# A nanobody against an Actinoplanes anti-sigma factor antagonist

Let's begin with an arginine, the only positively charged side chain in a mostly helical patch of hydrophobic and polar residues. That patch belongs to our target, an anti-sigma factor antagonist from Actinoplanes, and our binder was a nanobody.

Here is the target: MLPAPLWSAQVAAHDHTHTVTITGELDLHGADALRLLLIAELDTGDLSTVIADLADVTFLDSAALGALIRAYQHADDTGRQFLVRNPSRPVQRILEITGVNDILNPPADIKE

And here is the starting nanobody: EVQLVESGGGLVQAGGSLRLSCVASGIDLEDALMAWYRQPPGNERDWVATIHDDFKFSADSVKGRFTVSRDNAKNTLYLQMNSLEPEDTATYYCWDLDNKIWGQGTLVTVSS

Backbone model:
Amino acid sequence: MLPAPLWSAQVAAHDHTHTVTITGELDLHGADALRLLLIAELDTGDLSTVIADLADVTFLDSAALGALIRAYQHADDTGRQFLVRNPSRPVQRILEITGVNDILNPPADIKE
Amino acid sequence: EVQLVESGGGLVQAGGSLRLSCVASGIDLEDALMAWYRQPPGNERDWVATIHDDFKFSADSVKGRFTVSRDNAKNTLYLQMNSLEPEDTATYYCWDLDNKIWGQGTLVTVSS
């Protein structure tokens, strides 16, 4: 029996936004896979925005945060948008203490 | 064991420049998410800048004046501080996310 992965992701597309809902613990072991998944979503044709929904993420280390940062950089380089949303309290503290909250988790759009 | 040692602080006149160093041991800075913080006299620590891989991000109060960088061969993090103002007077700390380790700090005093 193979061990269960510590994290999972589901992608839902709505218009030009793909939401990647992530569940579990994100660390060094999952960081490369997460980065590749997010970049692949950002490279989808008619897409303008990828959102990483972190509501069910229970742990995040520097490697996993690095994956999110690389997705941000890729989106910025290609004229797309990458955001994180709904961080749990522990993850929110990491985003704040590292100074990246304002670029990864900017205030939600007010009614378009 | 993980250690961070800051140096390079001192007394400088307004408009001057300093470069701070943070030498790390026990971790490999190439893969780390590192930050600089500062603690003005009588105040709480404030985030200054973050570096991970080739990503760099700075607080608005120092943007354009301070630049974070690292030298992987020397396992050393730097903060180049230009156009210093008296309000930049603080003890400067480097910080490592994964180990949650602070250095001892280096005092910067900017005189008018």

Every structure and effect you'll meet was computed, with outcomes resting on a prediction model's rating of the interface rather than on measurement. Numbering runs sequentially along each chain, without an antibody scheme. Substitutions were always in the binder, and each trial was made on the best design so far, which I'll call the working design.

## CDR2 and the helix carrying R70

Trial 1 was T50F+H52F+F55L, and with these included, the binder was predicted to fall far behind the starting design. Originally, T50 hydrogen-bonded to the backbone of target T98, H52 rested on target G66, and F55 covered target I69 and Q73. The variant had no reliable pose, so we can't single out a cause.

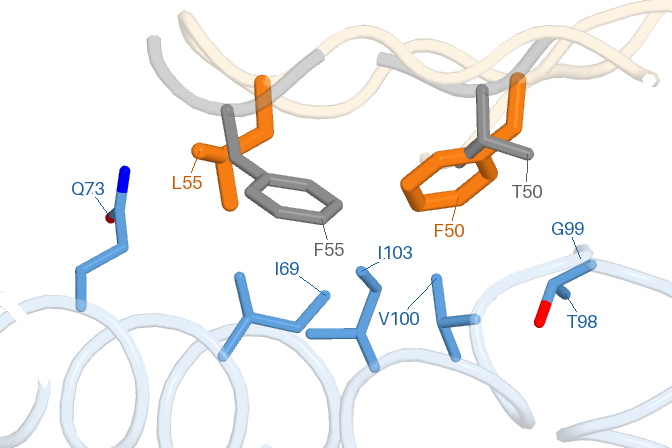
F55L and T50F near target I69, Q73 and T98, with old side chains gray, new ones orange and target residues blue. Only one of the repeated predictions is pictured each time, with dashes for its possible hydrogen bonds; a bond that most other predictions lack is treated as absent in the text.

In trial 2, D53Y+D98K, the computed outcome was strongly negative for binding. D53 had formed a salt bridge with our arginine, target R70, and D98 had hydrogen-bonded to target S62. Removing both acids may have cost too much, but the model couldn't place the variant confidently.

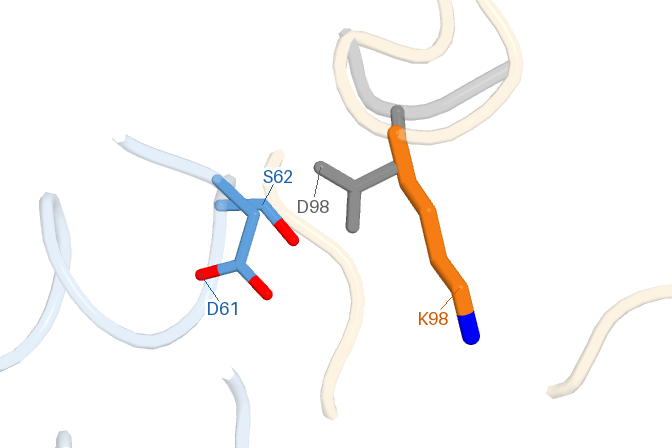
D98K beside target D61 and S62.

After D53Q+F57L+D98N in trial 3, the modelled hold was about as tight as before. Q53 traded the salt bridge for a hydrogen bond to target R70, and L57 kept the phenylalanine's contact with target I103 while adding V100. N98 touched target S62 without hydrogen bonds. The starting design stayed.

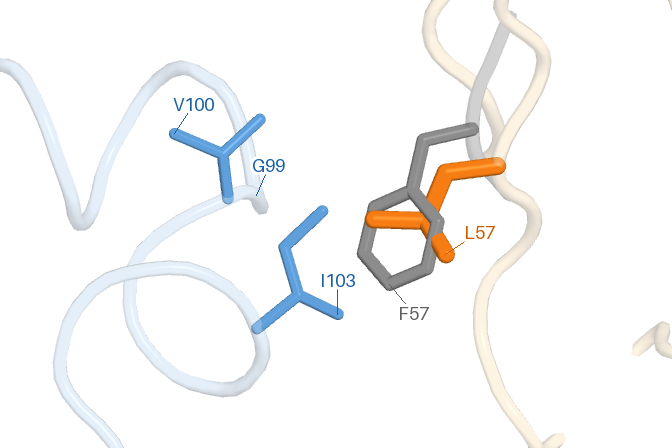
F57L near target G99, V100 and I103.

## Around target G99 and S62

In trial 4, the F57N variant showed improved predicted binding. Where the ring had leaned on target I103, the amide hydrogen-bonded to the backbone of target G99, suggesting that this spot suits a polar partner. Elsewhere, binder D54 gained a hydrogen bond to target Q73, and binder W47 lost one to target T98. This became the working design.

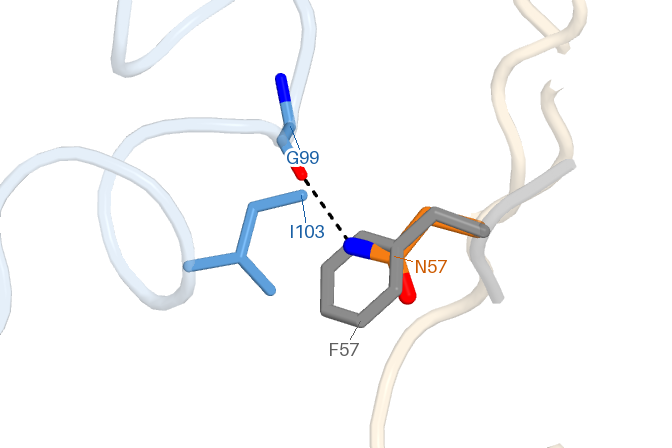
F57N with target G99 and I103.

For trial 5, L97V+D98N, predicted affinity went down sharply. L97 had lain against target S62 and T98, but the shorter valine only grazed T98, and N98 gave up the hydrogen bonds to S62. Since D98N had been tolerated in trial 3, I suspect the valine, though it wasn't tested alone.

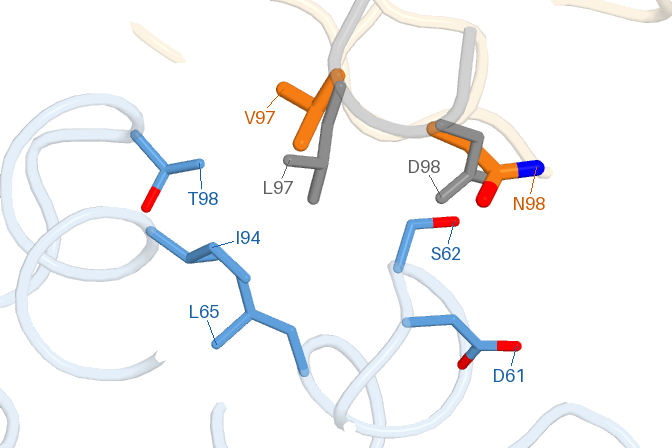
L97V and D98N among target S62, L65, I94 and T98.

Trial 6 set H52Y against the working design: equivalent, by prediction. Histidine had only brushed target S62 and G66, whereas tyrosine settled onto G66. Binder T50 meanwhile lost its packing on target T98, and the substitution wasn't kept.

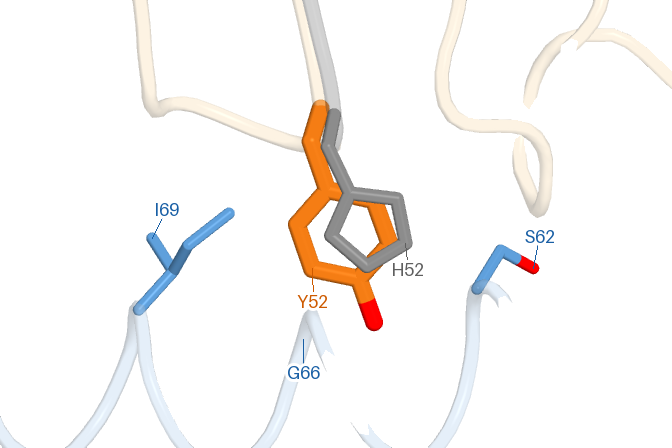
H52Y near target S62, G66 and I69.

## CDR1 and the surface around target L65

Trial 7 brought L33W+T50N+D98K, and with these, the binder was expected to underperform the working design badly. L33 had nestled against target L65 and T98, while T50 and D98 supplied hydrogen bonds. Tryptophan may have been too bulky, but no dependable pose emerged to check that.

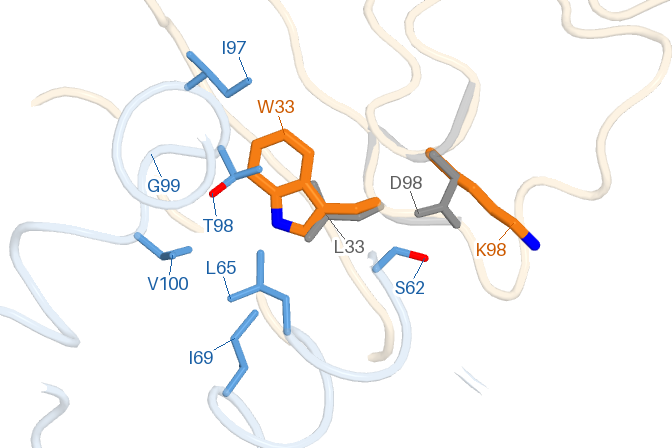
L33W and D98K, laid onto the earlier design's pose, near target S62, L65 and T98.

For trial 8, L33Y+F55L+D98H, the computed effect on binding was heavily negative. This put another large ring at 33, removed the ring covering target I69, V100 and I103, and replaced the acid bonded to target S62. The pose was again uncertain, leaving their shares unresolved.

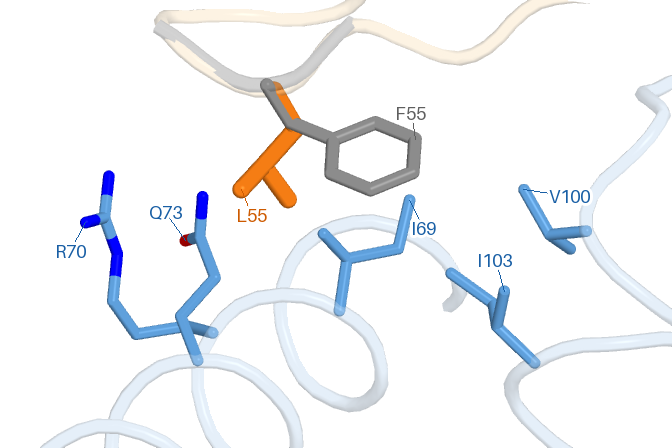
F55L, laid onto the earlier design's pose, near target I69, V100 and I103.

After L33I+H52F+D98E in trial 9, the binder was predicted to hold on more tightly than the working design. I33 kept only target L65, and E98 hardly reached target S62. F52, however, spread across target G66, I69 and R70, and binder F55 picked up target Y72. Glycine leaves room for a ring to lie against a helix, which may have outweighed the lost polar contacts, including binder D54's. All three substitutions went forward, sharing the credit.

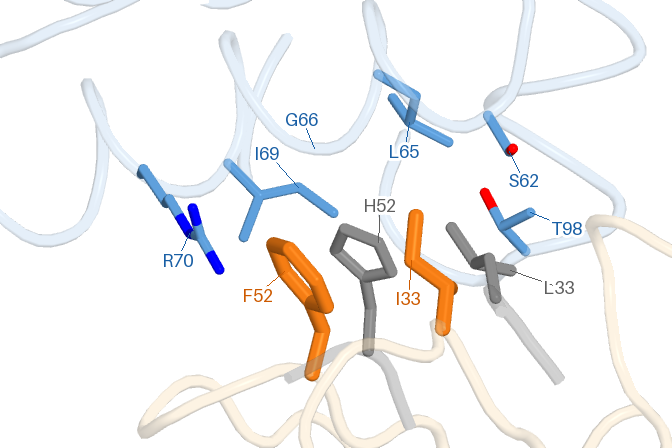
L33I and H52F facing target L65, G66, I69 and R70.

## The surface around target I69

In trial 10, the F55L+L97R variant showed greatly reduced predicted binding and couldn't be placed with confidence. F55 had covered target I69, Y72 and V100, and L97 had touched target S62 and T98. Putting a charge into that snug spot was plausibly costly, though F55L clouds the reading.

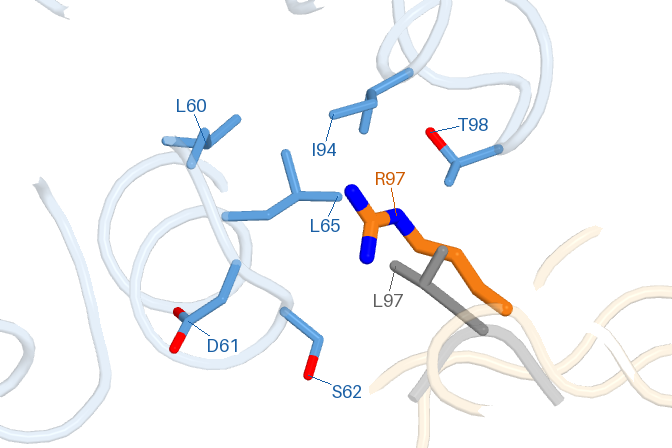
L97R near target D61, S62, L65, I94 and T98.

With F55I alone, in trial 11, predicted affinity went down. Isoleucine kept target I69 and Y72 but exchanged V100 for Q73. A flat ring probably covers this hydrophobic surface better, which also fits the setbacks involving F55L.

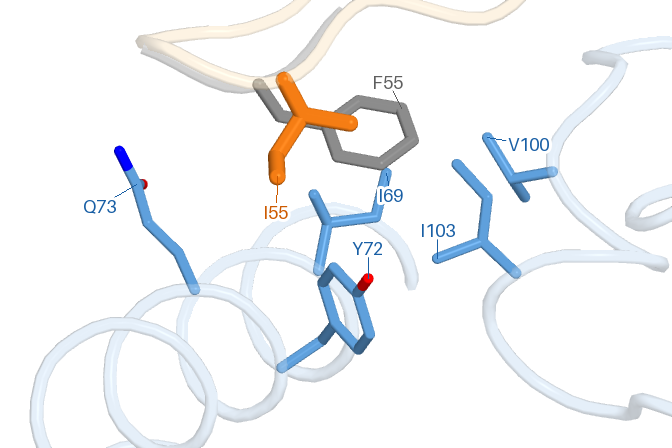
F55I among target I69, Y72, Q73 and V100.

Trial 12 compared F52Y with the working design: equivalent in the model. Tyrosine kept the packing on target G66, I69 and R70 and added a hydrogen bond to R70. An exposed bond competes with water, so it may have added little. F52 stayed.

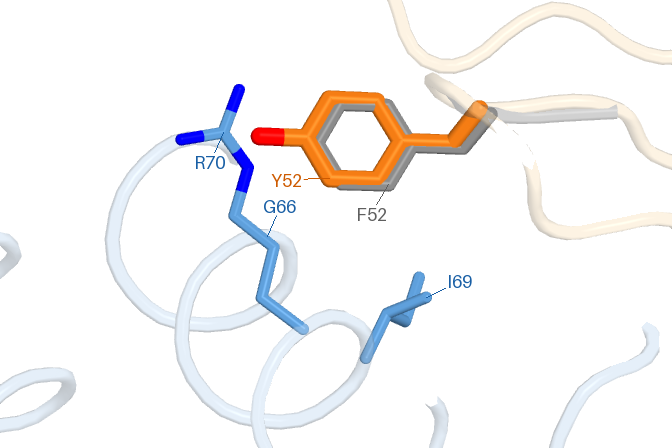
F52Y against target G66, I69 and R70.

Trial 13 was F52N+D53E, and carrying these, the binder was predicted to trail the working design by far. They removed the ring over target G66 and I69 and lengthened the acid paired with target R70. Losing the ring seems the likelier cause, but there was no trustworthy pose to inspect.

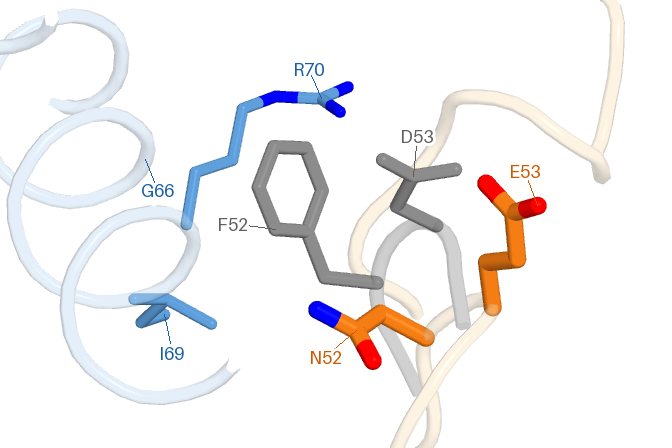
F52N and D53E near target G66, I69 and R70.

## The rim at target S62

In trial 14, M34L+E98K, the computed outcome was flat for binding. Neither residue at 34 made steady target contact, and lysine, like glutamate, only skimmed target S62. Charge at 98 apparently mattered little here, and neither substitution was kept.

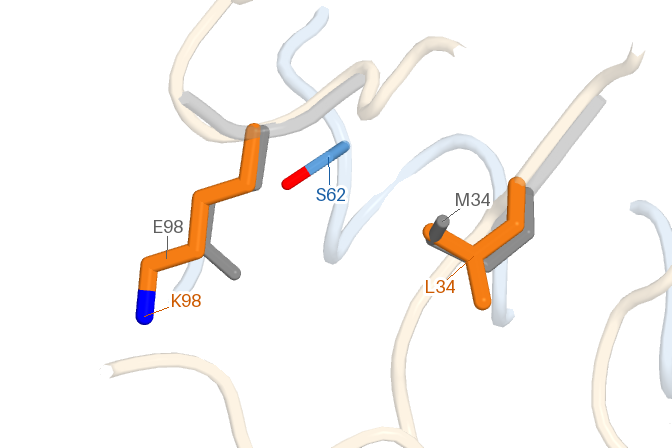
E98K and M34L, with target S62.

After E98L in trial 15, the modelled hold was much looser than the working design's. Yet leucine grazed target S62 just as glutamate had, so the contacts don't explain the drop.

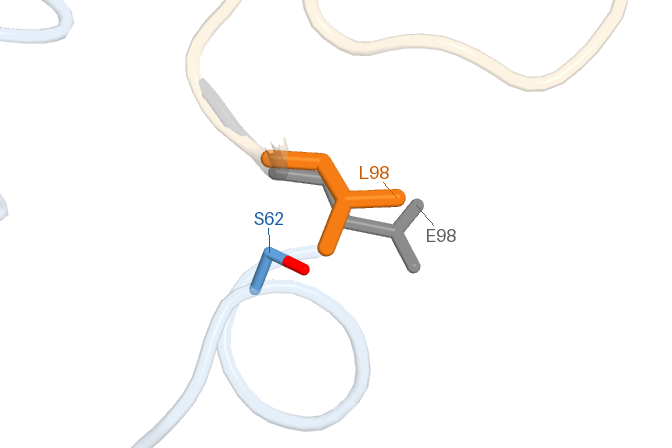
E98L beside target S62.

## The stretch from target T98 to I103

In trial 16, the T50Y+D54N+E98P variant showed much weaker predicted binding, with no credible pose. D54 and E98 had been marginal contacts with target Q73 and S62, while T50 had bonded to the backbone of target T98. Tyrosine might crowd that spot, or proline might distort CDR3.

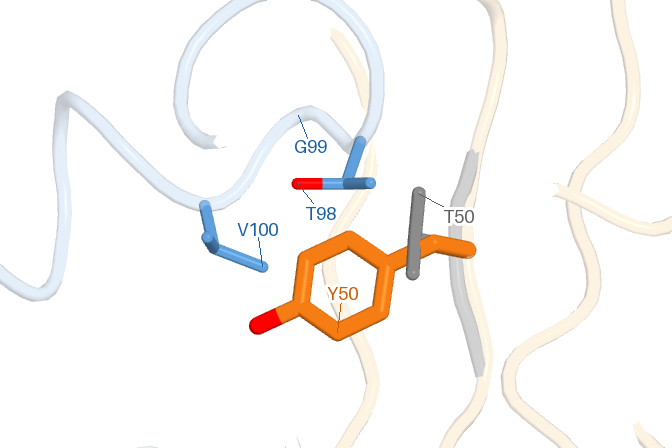
T50Y, laid onto the earlier design's pose, near target T98, G99 and V100.

For N57D, trial 17, predicted affinity fell steeply. In the working design, N57 hydrogen-bonded to target D102 and the G99 backbone and touched target I103. Aspartate kept only a faint touch on I103. It has nearly the same shape, but lacks the amide's hydrogen-bond donor and probably repels D102.

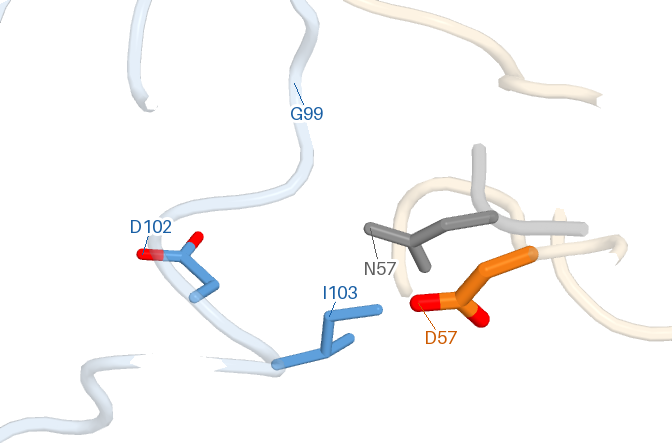
N57D near target G99, D102 and I103.

## Target R70 and the surface beneath CDR3

Trial 18 put D53Y+E98D against the working design: weaker, by prediction. Y53 leaned on target R70 without the salt bridge, while D98 restored a hydrogen bond to target S62. Perhaps that bond couldn't repay the loss of a polar partner for the arginine.

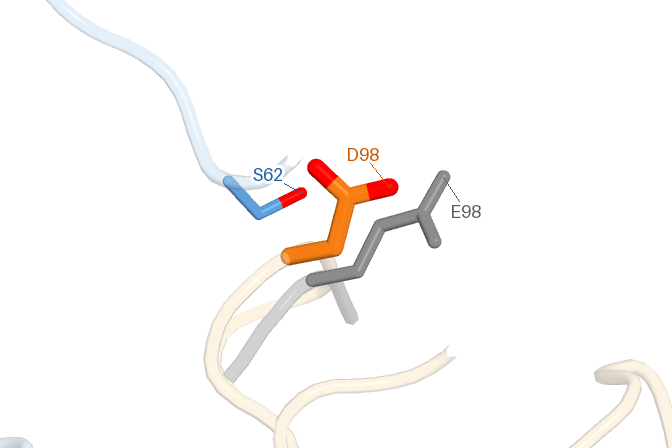
E98D beside target S62.

Trial 19 was D53E+L97F, and with these included, the binder was predicted to outbind the working design. E53 kept the salt bridge and also lay along target R70. F97 retained leucine's contacts with target S62 and T98 and extended to L65 and I94, plausibly filling that hydrophobic surface better. Both were kept, and their contributions can't be separated.

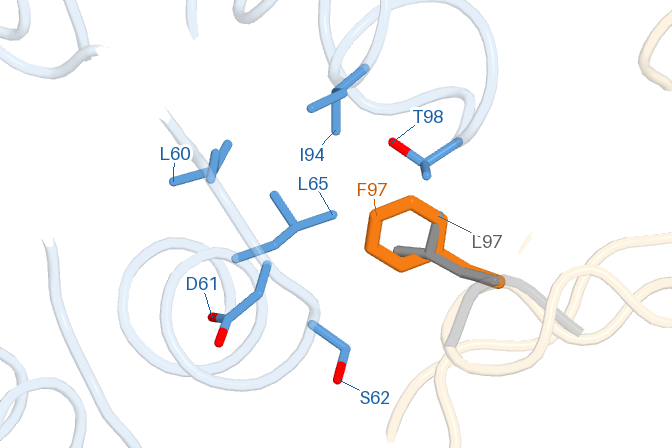
L97F among target S62, L65, I94 and T98.

## The whole interface

That gave the best design overall, predicted to bind far better than the start, with a confidently modelled interface. It carried L33I+H52F+D53E+F57N+L97F+D98E.

Here is its sequence: EVQLVESGGGLVQAGGSLRLSCVASGIDLEDAIMAWYRQPPGNERDWVATIFEDFKNSADSVKGRFTVSRDNAKNTLYLQMNSLEPEDTATYYCWDFENKIWGQGTLVTVSS

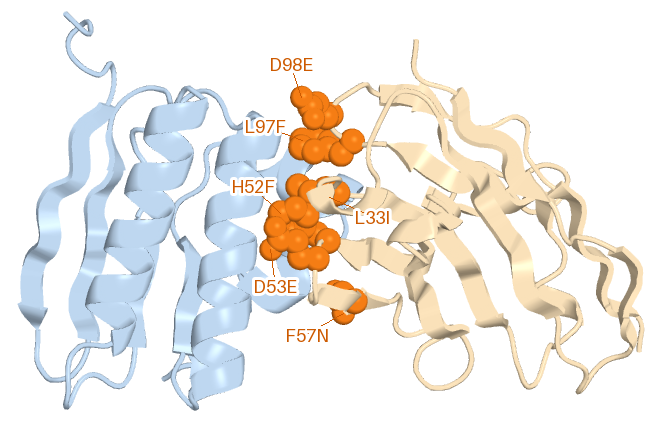
The final complex, target pale blue and binder pale orange, with side chains that differ from the start as orange spheres.

So what does this target want? The predictions favor aromatic rings at binder 52, over target G66 and I69, and at 55, over target I69, Y72 and V100. They also favor a large hydrophobic residue at 97, against target L65, I94 and T98. Binder 53 did well as an acid facing target R70, though glutamine was tolerated in combination. The cleanest preference was asparagine at 57, facing target G99 and D102.

Around these, the predictions favor keeping a medium aliphatic residue at 33 against target L65, and threonine at 50 for the backbone of target T98. Binder Y37, W47 and W95, never varied, completed the contact along target I97 to G99.

They argue against aspartate at 57, isoleucine at 55 and leucine at 98, a rim position that accepted either charge. Large rings at 33 or 50, asparagine at 52, and valine or arginine at 97 also look worth avoiding, although that evidence came only from combined substitutions.